# Reading a nanobody interface on a bacterial PTS subunit IIB

One methionine on this target meets the binder in two ways: its side chain offers a greasy surface, and its backbone offers a hydrogen bond. It belongs to subunit IIB of a bacterial PTS sugar transporter, and the sequence used here may be a single domain of that protein. The binder is a nanobody of 119 residues.

Target sequence: MKILAVCGFGVGSSMILKMSIDKVLKEMGIDAEVNNTDINDARGTECDVIFTSPELQQELQGTVGVPVYPVKKYMDLAEVKDAIQKYLNNK

Starting design: QVQLQESGGGLVQAGGSLRLSCAASGYTGTFDMMAWYRQAPGKEREFVAAITRGGEPVYADSVKGRFTISRDNAKNTVYLQMNSLKPEDTAVYYCAAYTFVGTLLAEYWGQGTQVTVSS

Folding the sequences together gives this model.
Amino acid sequence: MKILAVCGFGVGSSMILKMSIDKVLKEMGIDAEVNNTDINDARGTECDVIFTSPELQQELQGTVGVPVYPVKKYMDLAEVKDAIQKYLNNK
Amino acid sequence: QVQLQESGGGLVQAGGSLRLSCAASGYTGTFDMMAWYRQAPGKEREFVAAITRGGEPVYADSVKGRFTISRDNAKNTVYLQMNSLKPEDTAVYYCAAYTFVGTLLAEYWGQGTQVTVSS
Repeated sequence: MKILAVCGFGVGSSMILKMSIDKVLKEMGIDAEVNNTDINDARGTECDVIFTSPELQQELQGTVGVPVYPVKKYMDLAEVKDAIQKYLNNK
Repeated sequence: QVQLQESGGGLVQAGGSLRLSCAASGYTGTFDMMAWYRQAPGKEREFVAAITRGGEPVYADSVKGRFTISRDNAKNTVYLQMNSLKPEDTAVYYCAAYTFVGTLLAEYWGQGTQVTVSS
């Protein structure tokens, strides 16, 4: 499973989201490859699912061949877990 | 009780170098990530560089190749070596540190240090 964390205007924010996703996956006992990138590279990056801001979800939804889930608070592990669980429940 | 203190800012001519330091106190663990941000007058704060606990760096495109981030985990200190400085690098530079606390990624900020690059 390949997860991509995306932000629009700086890899620092996507790095925060990646850290939160890594932490949640470890707590859930799930093995996955998690990478971060910005929106410019997101469409060319191979992955199974994208997690990003609600604003960037609107830009990416329907332009990539994978599901795109929003996360408002990148630092909130409970919200990140809920988003990952939604993906896992719908795949 | 966690406090971050930046130092090393100042006035430098274009093409010059500065090394910023940020020391954390009131925290006995190792931060999961430490980062530098900057804010020029009238602009939003922007990301400059970050470094993970394991030493993996990430840079904004505007500083890649000119700035180098490093950290000393034993001292809870992060550094930013700034080479080939340009007037557009003029800003207040802020240190940030990140660690997990319960269900949150806790974020701490320093007070900032002024960097001024004259032409």

Residues are numbered sequentially along each chain, without an antibody numbering scheme. All structures and changes in binding described here are computed, not measured.

That methionine is Met75, in a target loop. The binder's CDR3 surrounds it with Tyr98, Leu105 and Glu107, while backbone hydrogen bonds join binder Leu105 to target Met75 and binder Thr103 to target Leu77. A helical stretch of the target presents Met15, Ile16, Met19, Ser20 and Lys23, and residues from all three CDRs rest against it.

Each candidate carries mutations made to the working design, meaning the best binder sequence so far.

## 1. p.Asp32Glu + p.Val58Asp

With p.Asp32Glu + p.Val58Asp, the binder is predicted to be tighter than the starting design. In CDR2, Val58 lies against target Val11 and Met15, whereas aspartate keeps only the Met15 contact. In CDR1, residue 32 grazes target Met19 both before and after gaining a methylene. These contacts do not explain the gain, and neither mutation can take the credit alone. Both pass into the working design.

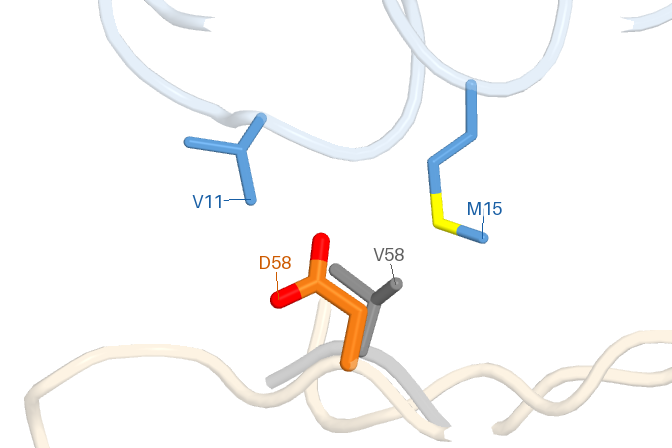
Close-up of p.Val58Asp beside target Val11 and Met15, with the old side chain gray, the new one orange and target residues blue. Only one of the repeated predictions is pictured each time, with dashes for its possible hydrogen bonds; only those that persist from model to model count as bonds in the text.

## 2. p.Phe100Leu

After p.Phe100Leu, the binder is expected to hold the target far more loosely than the working design does. Phe100 in CDR3 spans target Met19, Lys23 and Leu77, and the leucine variant cannot be placed reliably on the target. Leucine is still hydrophobic, so the reach and flat face of the ring probably matter. Phe100 stays.

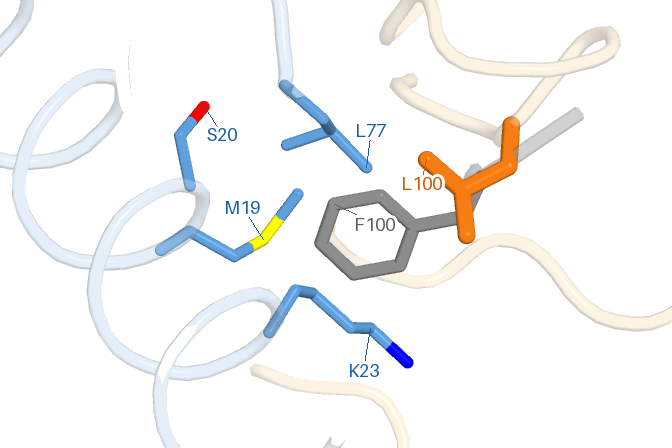
The p.Phe100Leu site with target Met19, Ser20, Lys23 and Leu77.

## 3. p.Tyr98Asp + p.Leu104Phe

If p.Tyr98Asp + p.Leu104Phe is introduced, the computed verdict is severe impairment. In the working design's CDR3, Tyr98 covers target Ile16 and Met75, and Leu104 leans on target Asp76. The candidate has no trustworthy bound structure. A short carboxylate would be a poor partner for two nonpolar side chains, although the added ring at 104 may also contribute. Neither mutation is kept.

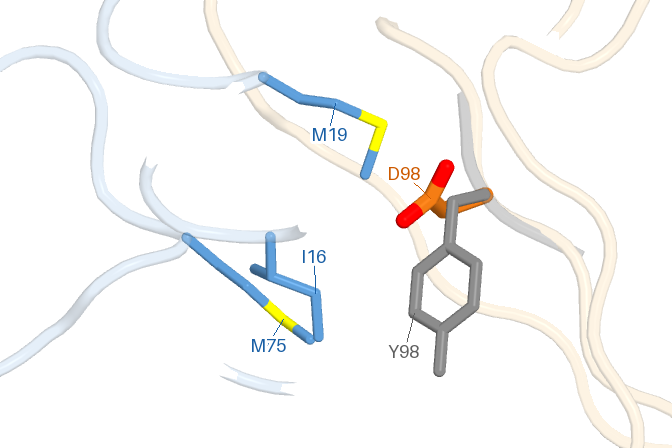
The p.Tyr98Asp site, laid onto the earlier design's pose, with target Ile16, Met19 and Met75.

## 4. p.Glu32Ile

Carrying p.Glu32Ile, the nanobody is predicted to bind much less readily. Binder Glu32 only brushes target Met19, yet with isoleucine no convincing complex emerges. So light a contact does not account for the loss. Perhaps this CDR1 position prefers a polar, flexible side chain to a β-branched hydrophobe. Glu32 remains.

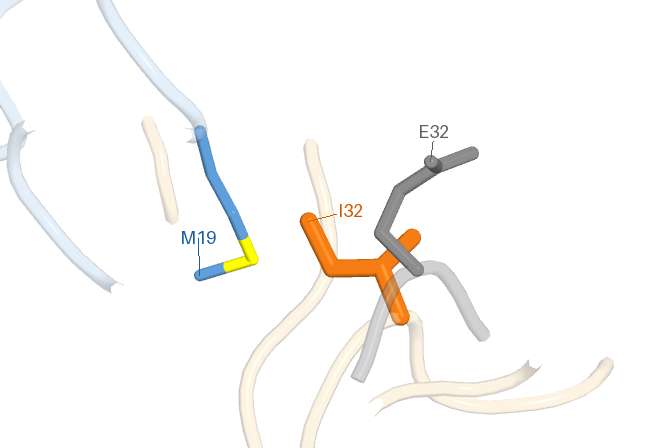
Close-up of p.Glu32Ile next to target Met19.

## 5. p.Asp58Thr + p.Tyr98Phe

For p.Asp58Thr + p.Tyr98Phe, the prediction is a far looser binder. Beforehand, binder Asp58 contacts target Met15, and binder Tyr98 contacts target Ile16 and Met75. Afterwards, the arrangement is too uncertain to read. Phenylalanine keeps the ring but lacks the hydroxyl, while threonine removes a charge and adds a branch. Either could be responsible, and both are dropped.

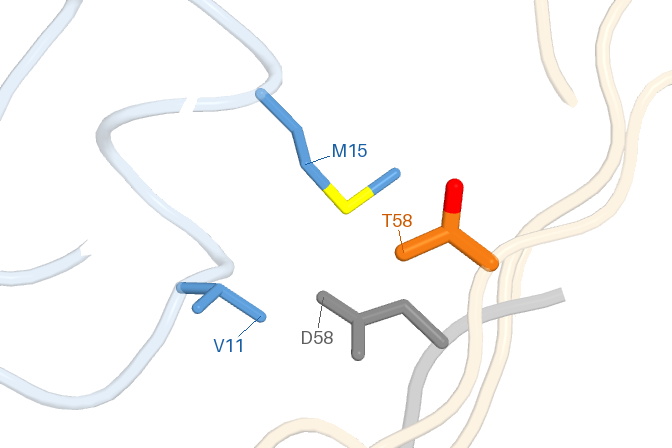
The p.Asp58Thr site with target Val11 and Met15.

## 6. p.Glu107Trp

After p.Glu107Trp, the modelled grip on the target is much weaker. Glu107 in CDR3 sits against target Met75, and the tryptophan variant finds no dependable binding position. Aromatic rings often pair well with methionine, but a broad, rigid indole may not fit where binder Tyr98 and Leu105 already surround it. The working design is unchanged.

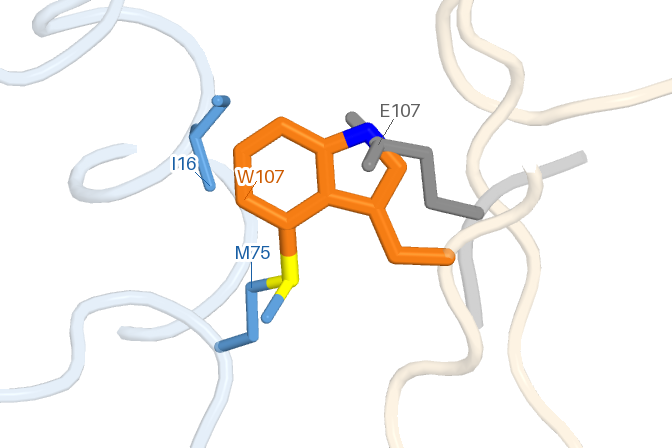
Close-up of p.Glu107Trp with target Ile16 and Met75.

## 7. p.Leu104Ala

If p.Leu104Ala is introduced, predicted binding is essentially unchanged. Binder Leu104 rests on target Asp76, while alanine gives up that contact and just skims target Met75 and Leu77. A hydrocarbon gains little from lying beside a carboxylate, which may be why the larger side chain seems dispensable. With no advantage to alanine, Leu104 stays.

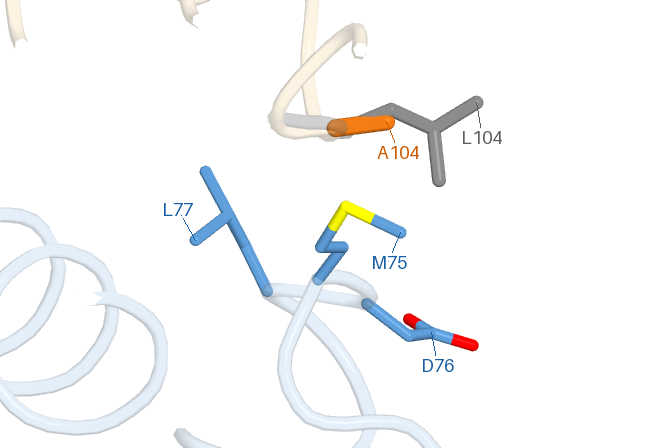
The p.Leu104Ala site with target Met75, Asp76 and Leu77.

## 8. p.Phe100Leu + p.Thr103Arg

Given p.Phe100Leu + p.Thr103Arg, the nanobody is expected to bind far less readily. Binder Phe100 normally covers target Met19, Lys23 and Leu77, and the backbone of binder Thr103 bonds to that same leucine. The new contacts cannot be assigned with confidence. Since p.Phe100Leu is already very damaging alone, we learn only that arginine does not rescue it. Neither mutation goes forward.

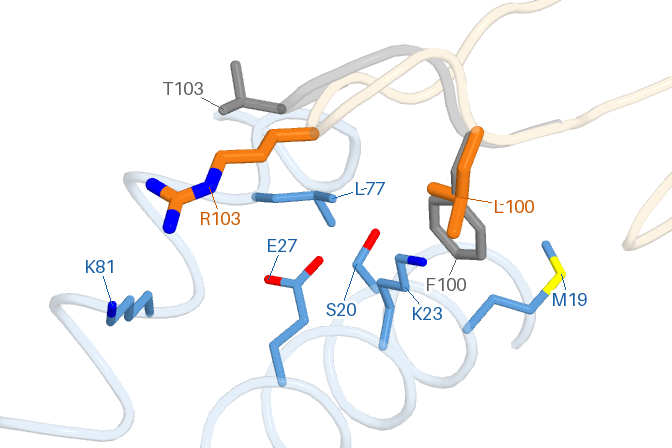
The p.Phe100Leu + p.Thr103Arg variant, laid onto the earlier design's pose, with target Met19, Lys23, Glu27, Leu77 and Lys81.

## 9. p.Asp58Lys

The p.Asp58Lys candidate is computed to bind on par with the working design. Lysine lies against target Met15 just as aspartate does. Tolerance of a full charge reversal suggests that this CDR2 position does not depend on a particular charge. The working design keeps Asp58.

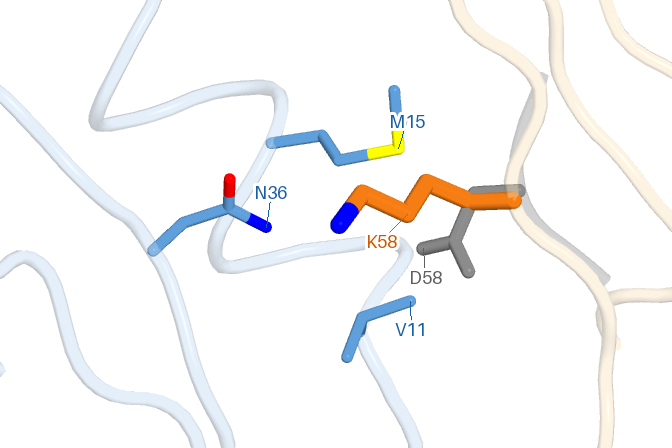
Close-up of p.Asp58Lys with target Val11, Met15 and Asn36.

## 10. p.Tyr98Ile + p.Phe100Gln

After p.Tyr98Ile + p.Phe100Gln, the binder is predicted to hold on far more loosely. Two CDR3 rings disappear together: Tyr98 from target Ile16 and Met75, and Phe100 from target Met19, Lys23 and Leu77. No reliable complex remains to inspect. Smaller isoleucine and polar glutamine probably cover this largely nonpolar surface poorly, though their effects cannot be separated. Both rings are retained.

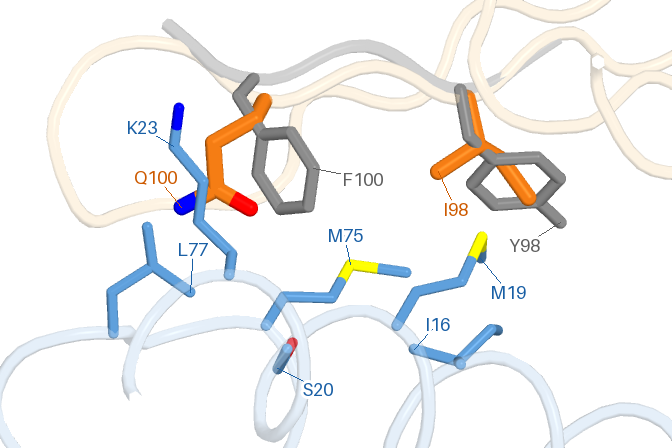
The p.Tyr98Ile + p.Phe100Gln variant, laid onto the earlier design's pose, with target Ile16, Met19, Lys23, Met75 and Leu77.

## 11. p.Met33Phe + p.Gly102Ser

If p.Met33Phe + p.Gly102Ser is introduced, the expected result is impaired binding. Met33 in CDR1 nestles against target Met15 and Met19, and Gly102 in CDR3 lightly meets target Leu77. The candidate's placement is uncertain. A rigid ring may adapt less well than methionine, or serine may restrict a loop shape that glycine allows. Both mutations are set aside.

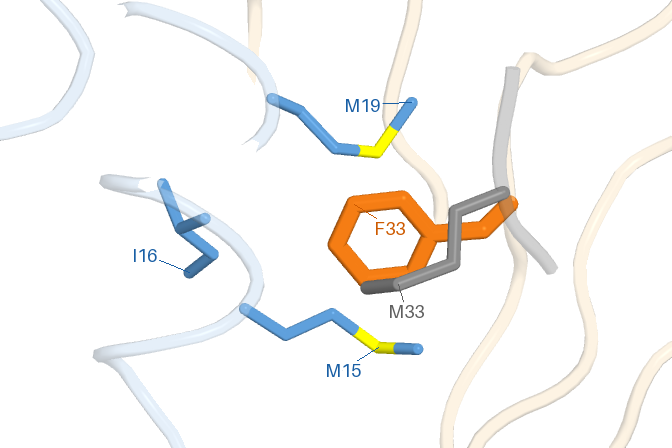
The p.Met33Phe site with target Met15, Ile16 and Met19.

## 12. p.Glu107Arg

Carrying p.Glu107Arg, the nanobody is predicted to bind much more readily. Arginine lies against target Met75 as glutamate does, so the contacts alone do not explain the gain. Unlike tryptophan, both have slender, flexible chains. Arginine's longer chain may fit the methionine better, or its positive charge may suit the surroundings, but no salt bridge to the target is seen. Arg107 joins the working design.

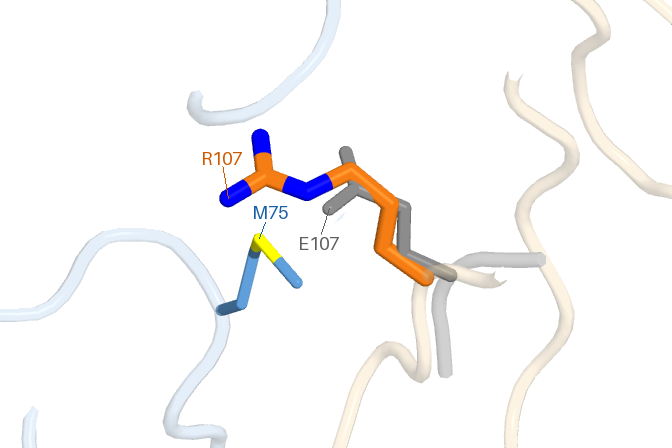
Close-up of p.Glu107Arg with target Met75.

## 13. p.Gly29Phe + p.Glu32Asp

With p.Gly29Phe + p.Glu32Asp, modelled binding is looser than in the working design. Residue 29 in CDR1 makes no lasting target contact in either form, and binder residue 32 still grazes target Met19. The contacts offer no explanation. Losing glycine might alter the loop, or glutamate's extra length might matter. Gly29 and Glu32 stay.

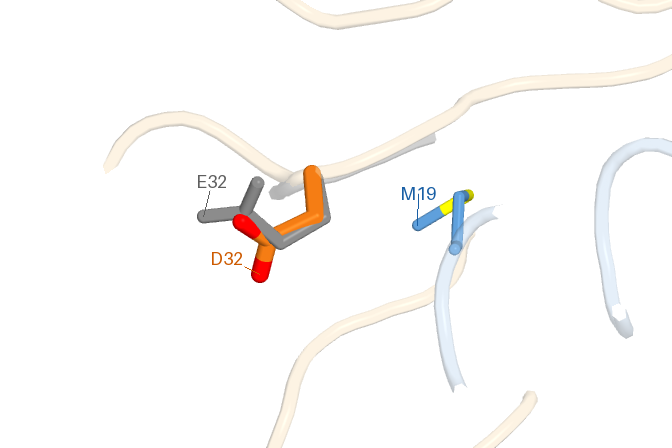
The p.Glu32Asp site next to target Met19.

## 14. p.Glu32Leu + p.Ala50Asn

After p.Glu32Leu + p.Ala50Asn, the computed hold on the target is weaker. Binder residue 32 keeps its faint contact with target Met19. In CDR2, Ala50 brushes target Ser13 and Met15, whereas asparagine brushes target Gly12 and Met15.

Larger shifts occur elsewhere. Binder Asp58 loses its contact with target Met15 and the hydrogen bond it makes to target Ser13 in the working design. Framework Phe47 moves from target Ser13 to Val11, framework Asp61 reaches target Phe9, and binder Leu105 picks up target Ile16. The binder seems to settle differently, with new contacts that do not repay the lost ones. Neither mutation is kept.

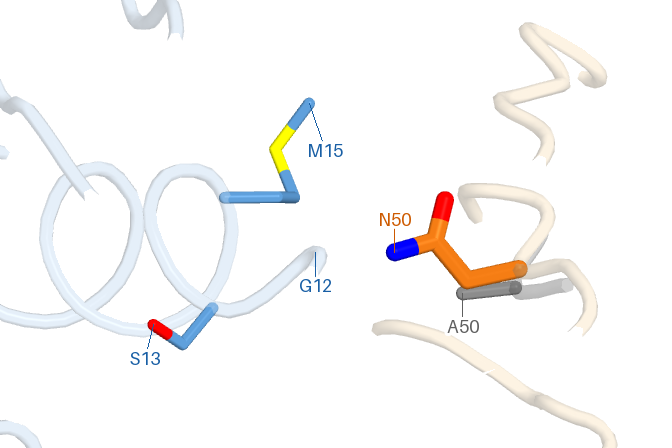
Close-up of p.Ala50Asn with target Gly12, Ser13 and Met15.

## 15. p.Met33Ile + p.Leu105His

If p.Met33Ile + p.Leu105His is introduced, the prediction is a large loss of binding. In the working design, Met33 contacts target Met15, Ile16 and Met19. Binder Leu105 bridges target Met19 and Met75 and bonds to the latter's backbone. The candidate yields no credible bound arrangement. A polar imidazole between two methionines is a plausible cause, as is branching at position 33. Met33 and Leu105 remain.

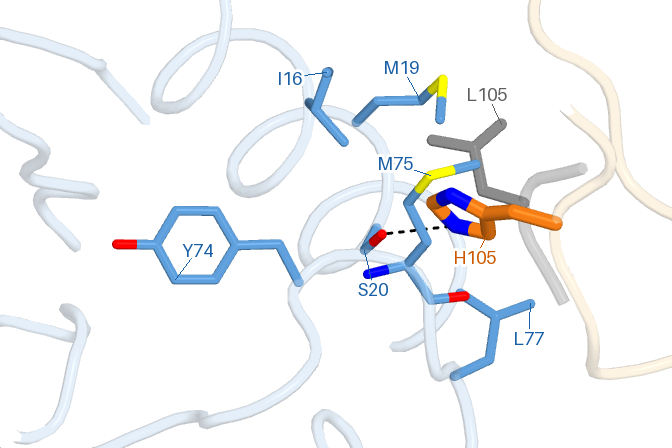
The p.Leu105His site with target Ile16, Met19, Ser20, Tyr74, Met75 and Leu77.

## 16. p.Leu105Val

Given p.Leu105Val, the nanobody is expected to bind less readily. Valine preserves the contacts with target Met19 and Met75, along with the backbone hydrogen bond. Around it, however, target Met19 trades binder Met33 for Tyr98, target Met15 trades binder Thr52 for Ala50, and target Ser13 loses binder Phe47. The shorter side chain probably fills the space less well and makes its neighbours adjust. Leu105 is retained.

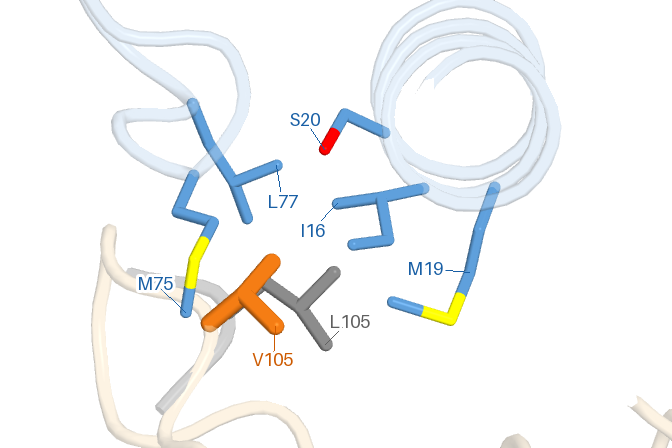
Close-up of p.Leu105Val with target Ile16, Met19, Ser20, Met75 and Leu77.

## What the target asks of a binder

The best design is candidate 12, which differs from the start by p.Asp32Glu + p.Val58Asp + p.Glu107Arg. It is predicted to bind far better than the starting design, and its interface is modelled with moderate confidence.

Final design: QVQLQESGGGLVQAGGSLRLSCAASGYTGTFEMMAWYRQAPGKEREFVAAITRGGEPDYADSVKGRFTISRDNAKNTVYLQMNSLKPEDTAVYYCAAYTFVGTLLARYWGQGTQVTVSS

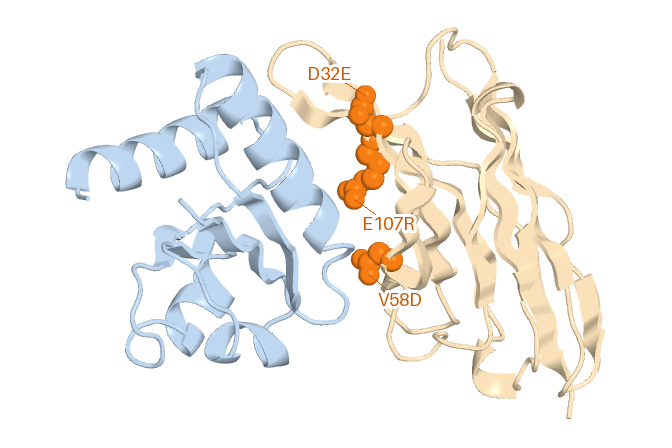
The whole final complex, with the target pale blue, the binder pale orange and the side chains that differ from the start as orange spheres.

The predictions favor a binder that covers the target's methionine-rich surface with well-fitted, largely nonpolar side chains. CDR3 carries much of this, with Tyr98 on target Ile16 and Met75, Phe100 on target Lys23 and Leu77, and Leu105 on target Met19 and Met75. The backbones of binder residues 103 and 105 pair with target Leu77 and Met75. Single mutations support an aromatic ring at 100, leucine over valine at 105, and long, positively charged arginine at 107. The case for Tyr98, and for flexible Met33 against the target helix, rests on paired mutations and is less certain.

Other binder positions appear more forgiving. Position 104 accepts alanine, and position 58 accepts lysine, although both are tested before Arg107 arrives and Asp58 hydrogen-bonds to target Ser13 in the final model. Glutamate is the favored residue at 32 despite its slight contact. Binder Asp61 lies near target Asp38, a possible repulsion that no candidate tests.

The predictions argue against shrinking the CDR3 side chains at 98, 100 and 105 or making them more polar, against tryptophan at 107, and against an aliphatic hydrophobe at 32.